The site on this target, a coil containing protein, posed a problem of mixed chemistry. Its helices presented leucine and isoleucine side chains, which favor burial, close beside lysines, arginines and asparagines, which need water or a polar partner. A binder had to cover the first group without stranding the second.

Target sequence: MKLNDILNKDDRALFGVCSRVYGADFAAIKKEALQAAADAARSAPEVKKVNLARRAINIVLIEALKRRGVNSWRECLEK

Starting design, a 67-residue helical minibinder: SEMKRYKRRAIPVAVEVMRQYGEDPEKQPQLLFNVFNLAFAVVLENPDDSDEKLVKRVKEIVEFLAQ

All structures and effects described here were predicted by a model, and none was tested experimentally. In each round, mutations were made in the reference, meaning the best binder up to that point, and judged against it.

## Round 1: F64M

With F64M, affinity for the target was predicted to fall sharply. F64, in binder helix 3, had nestled among target I62, L65, K66, N71 and W73, whereas the variant could not be placed reliably. A flexible methionine probably could not fill this pocket as a flat ring did.

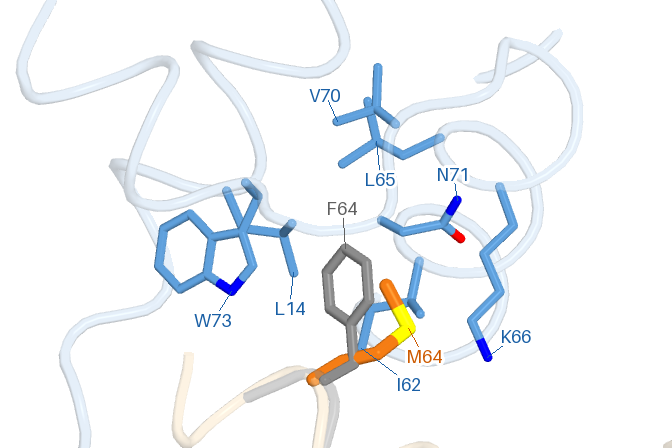
F64M laid onto the earlier pose near target I62, L65, K66 and W73, with the old side chain gray, the new one orange and target residues blue. Only one of the repeated predictions is pictured each time, with dashes for its possible hydrogen bonds; only those that persist from model to model count as bonds in the text.

## Round 2: E60Q

The E60Q variant, set against the reference, was modelled as a far weaker binder. E60, in binder helix 3, had only grazed target K66, yet the variant had no dependable binding mode. Lost charge attraction may have contributed, but so slight a contact did not explain the size of the loss.

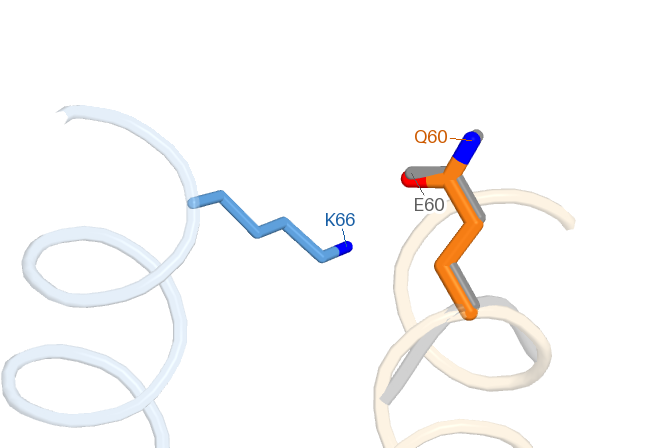
E60Q laid onto the earlier pose beside target K66.

## Round 3: F40T

The computed outcome of F40T for engagement of the target was a large loss. F40, in binder helix 2, had rested against target L52. With threonine the complex became uncertain, perhaps because a short, β-branched residue offered less reach and less helix stability.

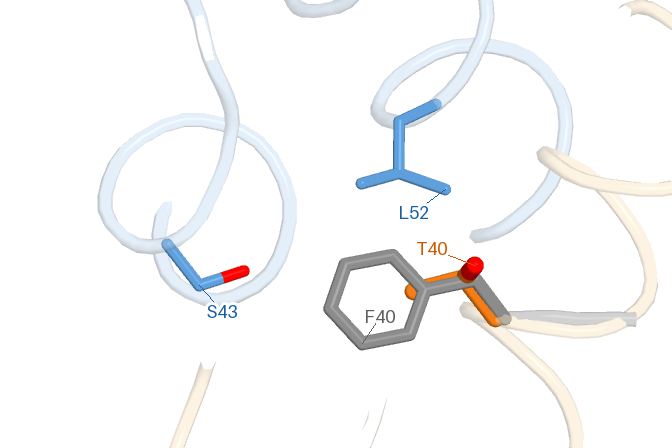
F40T laid onto the earlier pose near target S43 and L52.

## Round 4: F40Q/A41R

The predicted effect of F40Q/A41R was much weaker binding. In binder helix 2, F40 had covered target L52 and A41 had lain against target R55 and A56; the variant found no convincing placement. Losing the ring or crowding a positive charge against target R55 could each have been responsible.

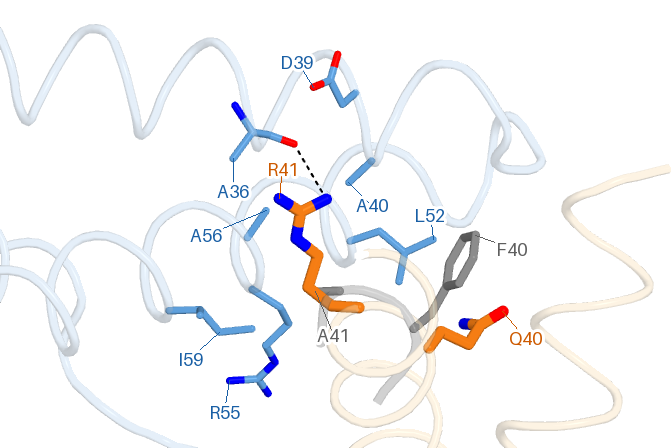
F40Q/A41R with target A40, L52, R55, A56 and I59.

## Round 5: K7F

Predicted affinity for K7F was severely compromised. K7, in binder helix 1, had donated a hydrogen bond to the backbone of target S43. A phenyl ring cannot do this, which may explain why the variant lacked a well-defined pose.

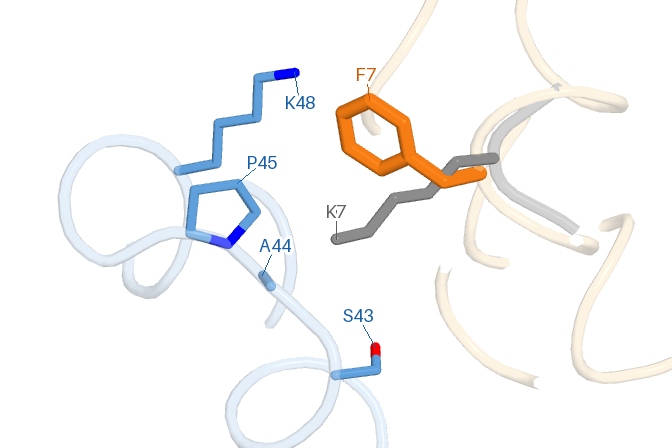
K7F laid onto the earlier pose near target S43, A44, P45 and K48.

## Round 6: F64E

With F64E, affinity was expected to drop steeply. The ring's contacts with target I62, L65 and W73 gave way to an unresolved interface. Burying a carboxylate among these nonpolar groups was presumably costly, even with target K66 nearby.

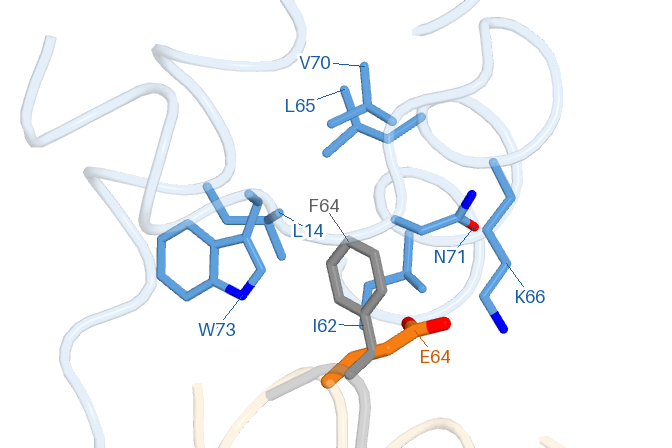
F64E laid onto the earlier pose among target I62, L65, K66 and W73.

## Round 7: N37L

Compared with the reference, N37L was predicted to be a much poorer binder. N37, in binder helix 2, had contacted target N51 and L52, and the variant yielded no trustworthy complex. Leucine probably suited the polar surroundings, which included target K48 and R55, less well than an amide.

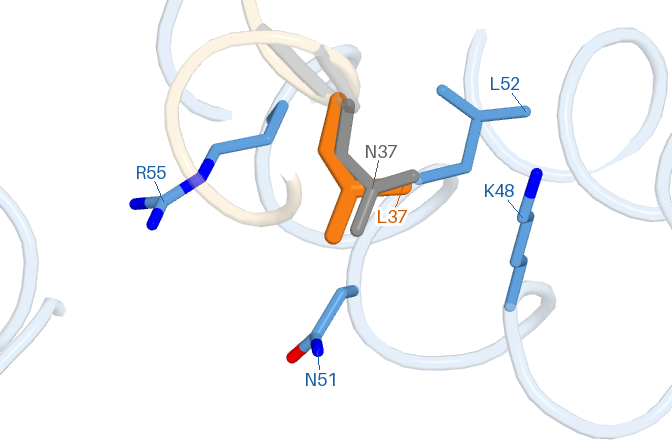
N37L laid onto the earlier pose near target K48, N51, L52 and R55.

## Round 8: L38I

The modelled outcome of L38I was a major loss of engagement. L38, in binder helix 2, had leaned on target R55 and I59, but its isomer left the binding geometry uncertain. Shape therefore seemed to matter more than hydrophobicity, since isoleucine branches closer to the backbone.

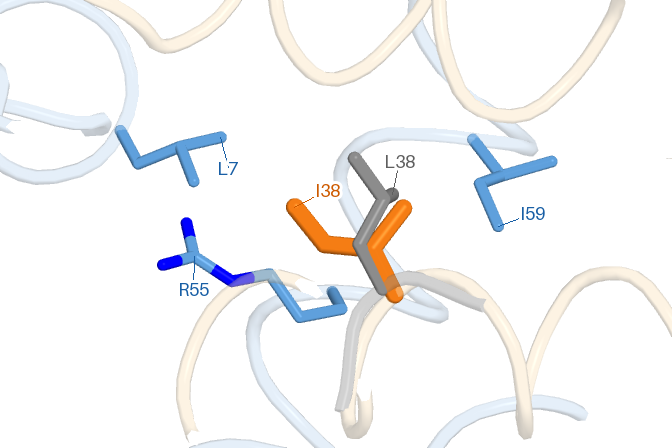
L38I laid onto the earlier pose near target L7, R55 and I59.

## Round 9: A41L/Q67W

The expected effect of A41L/Q67W was far weaker binding. Binder A41 had adjoined target R55 and A56, while the binder's terminal Q67 had hydrogen-bonded to the backbone of target N71 and S72. No reliable arrangement remained, and possible crowding by leucine could not be separated from loss of the glutamine amide.

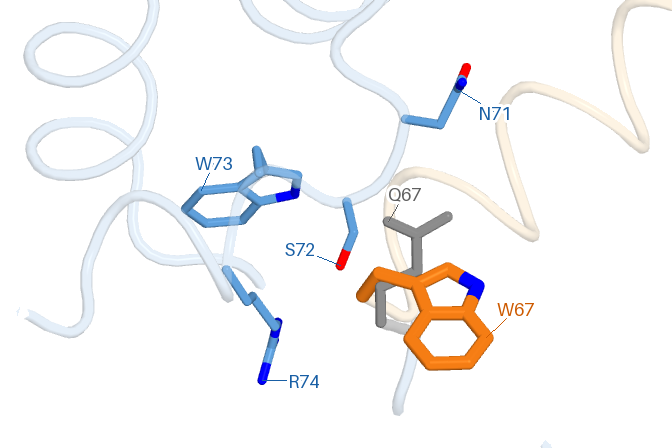
The Q67W mutation with target N71, S72, W73 and R74.

## Round 10: L44I/E45D

Computed affinity for L44I/E45D was heavily compromised. In binder helix 2, L44 had met target A40 and E45 had brushed target A36; the variant's position was unresolved. Both replacements have lower helix propensity and altered reach, so either might have done the damage.

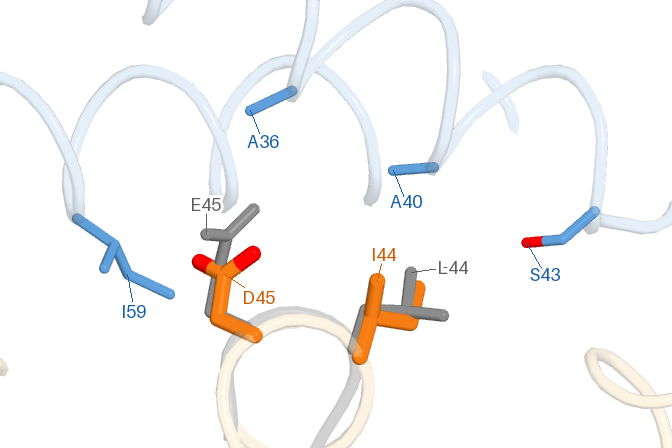
L44I/E45D laid onto the earlier pose near target A36, A40, S43 and I59.

## Round 11: N34I

With N34I, affinity was predicted to decrease greatly. N34, in binder helix 2, had touched target L7, and the variant could not be positioned with confidence. Isoleucine may have left nearby target N8, N51 and R55 without a polar partner. The starting design remained the reference.

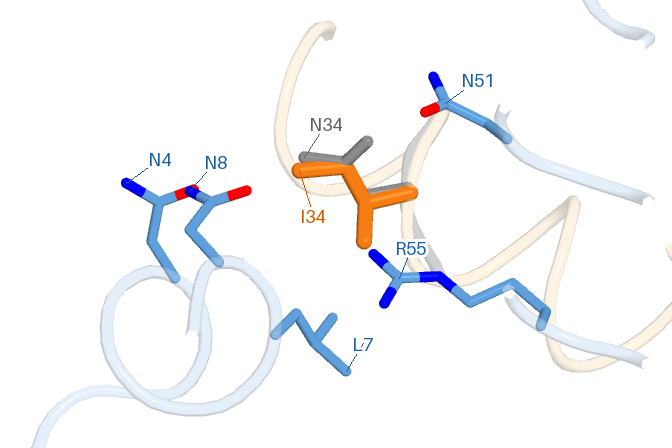
N34I laid onto the earlier pose near target L7, N8, N51 and R55.

## Round 12: N37D

The N37D variant, set against the reference, was a stronger predicted binder and replaced it. Aspartate kept the contacts with target N51 and L52, adding a salt bridge to target K48 and a hydrogen bond to N51. Binder N34 also gained a hydrogen bond to target N51, while binder F33 lost contact with target K48. Unlike leucine, aspartate preserved asparagine's shape and complemented the local positive charge, which plausibly explained the gain.

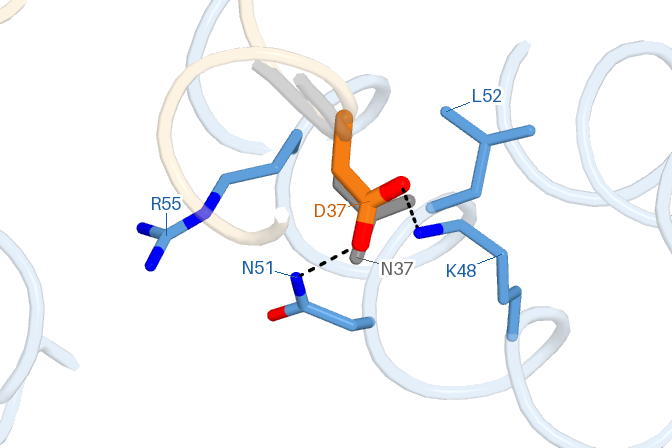
N37D with target K48, N51, L52 and R55.

## Round 13: F40Y/E45Q

The computed outcome of F40Y/E45Q for engagement was an improvement, and both mutations were carried forward with N37D. Tyrosine maintained the ring contact with target L52 and added a hydrogen bond to target S43. Where E45 had only skimmed target A36 and I59, Q45 settled against I59 and hydrogen-bonded to the backbone of target A56. Both new side chains could donate hydrogen bonds where their predecessors could not, but neither could be credited alone.

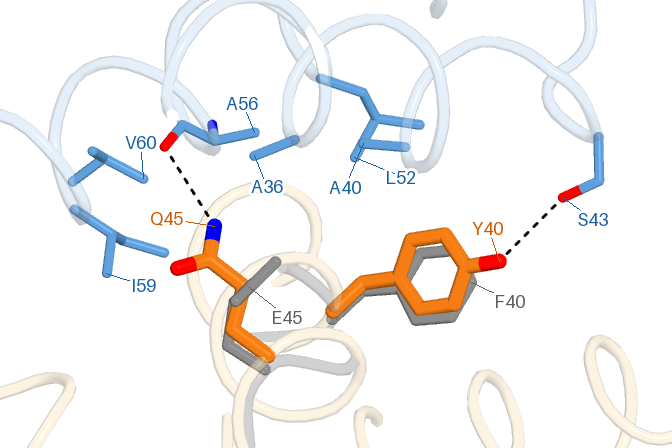
F40Y/E45Q with target S43, L52, A56 and I59.

## Round 14: A41G

The predicted effect of A41G was stronger binding, making this variant the reference. Alanine had contacted target R55 and A56, whereas glycine made only marginal contact with target I59. Binder Y40 gained contact with target A40 but lost its hydrogen bond to target S43. Farther away, binder Q67 regained a hydrogen bond to the backbone of target N71, and binder V35 parted from target L7. Removing the methyl group may have let the helix seat more comfortably, although these exchanges gave no clear explanation.

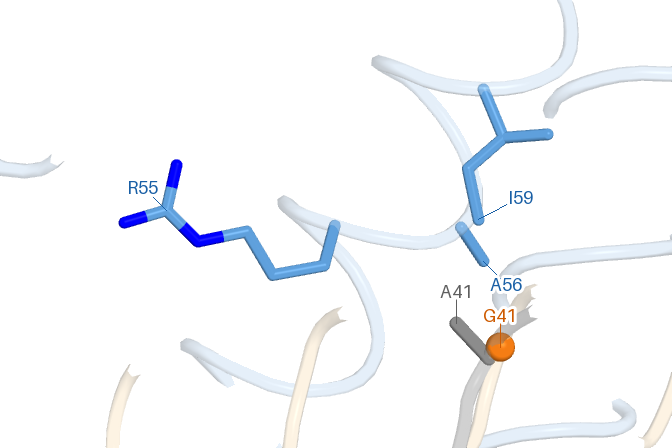
A41G with target R55, A56 and I59.

## Round 15: L31F

Modelled affinity for L31F was badly compromised. L31, in binder helix 2, had fitted against target L3 and N4, while the variant gave no credible pose. The larger, rigid ring may have been too bulky beside the target's N-terminal helix.

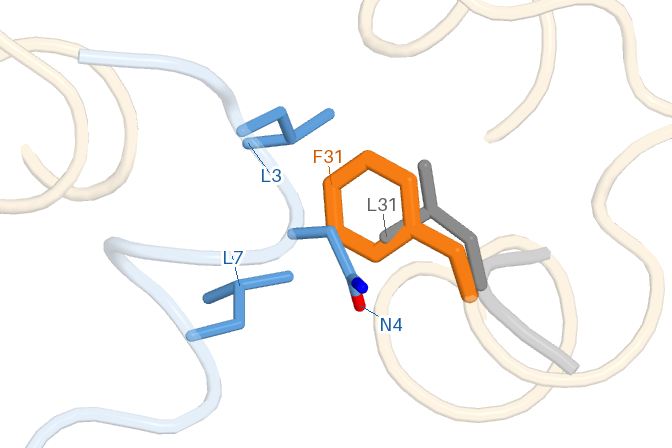
L31F laid onto the earlier pose near target L3, N4 and L7.

## Round 16: Y40K

With Y40K, affinity was expected to decline sharply. Binder Y40 had spanned target A40 and L52, and lysine left the complex poorly defined. Charge repulsion from target K48 was possible, but loss of the aromatic surface would also fit the earlier threonine and glutamine variants.

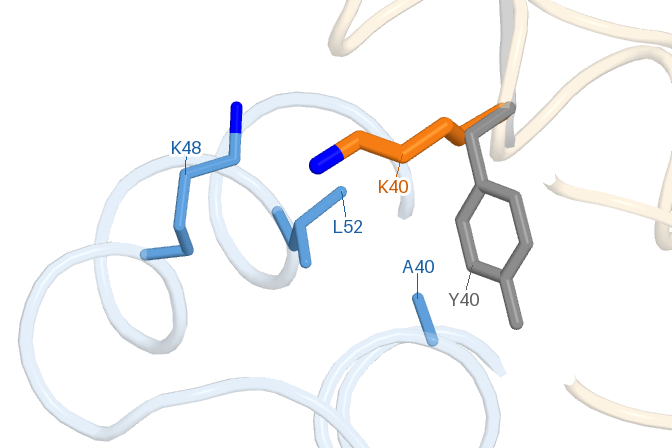
Y40K laid onto the earlier pose near target A40, K48 and L52.

## Round 17: F64Y

Relative to the reference, F64Y was a far weaker predicted binder and was not kept. Tyrosine retained the contacts with target I62, L65, K66, N71 and W73. It also hydrogen-bonded to the backbone of target V70 and, through its own backbone, to target W73. Elsewhere, binder D37 lost its hydrogen bond to target N51, and binder Q45 its bond to the backbone of target A56. Accommodating the hydroxyl may have shifted the binder at the expense of helix 2, though the contacts only partly explained so large a loss.

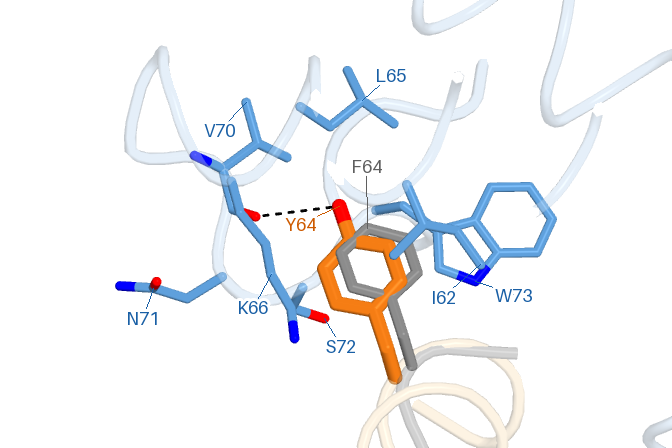
F64Y with target I62, L65, K66, V70, N71 and W73.

## The final design and what the target favored

The best design was N37D/F40Y/A41G/E45Q, from round 14. It was predicted to bind far better than the starting design, with a confidently modelled interface.

Final sequence: SEMKRYKRRAIPVAVEVMRQYGEDPEKQPQLLFNVFDLAYGVVLQNPDDSDEKLVKRVKEIVEFLAQ

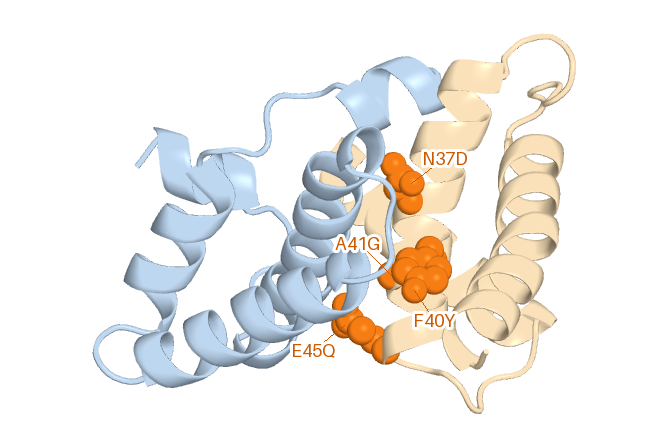
The final complex, with the target pale blue, the binder pale orange and the side chains that differ from the start as orange spheres.

The predictions favored an interface carried by binder helix 2 and the end of helix 3. Its nonpolar positions needed particular shapes: phenylalanine at 64 among target I62, L65 and W73, an aromatic ring at 40 over target L52, and leucines at 31 and 38 against target L3 and I59, respectively. Position 41 did best with the smallest residue, glycine.

At the polar positions, the predictions favored aspartate at 37 facing target K48 and N51, lysine at 7 reaching the backbone of target S43, and asparagine at 34, which in the final complex hydrogen-bonded to target N8, N51 and R55. Binder E60 was worth retaining despite its faint contact. Support for binder L44, Q45 and Q67 was less direct, as these positions were changed only in pairs.

The changes to avoid, on these predictions, were hydrophobic replacements at binder positions 7, 34 and 37, loss of the ring at 40 or 64, and probably bulk at 41. Even conservative changes were disfavored where they altered the shape of a nonpolar contact, as with a ring at 31, a β-branch at 38 or a hydroxyl at 64.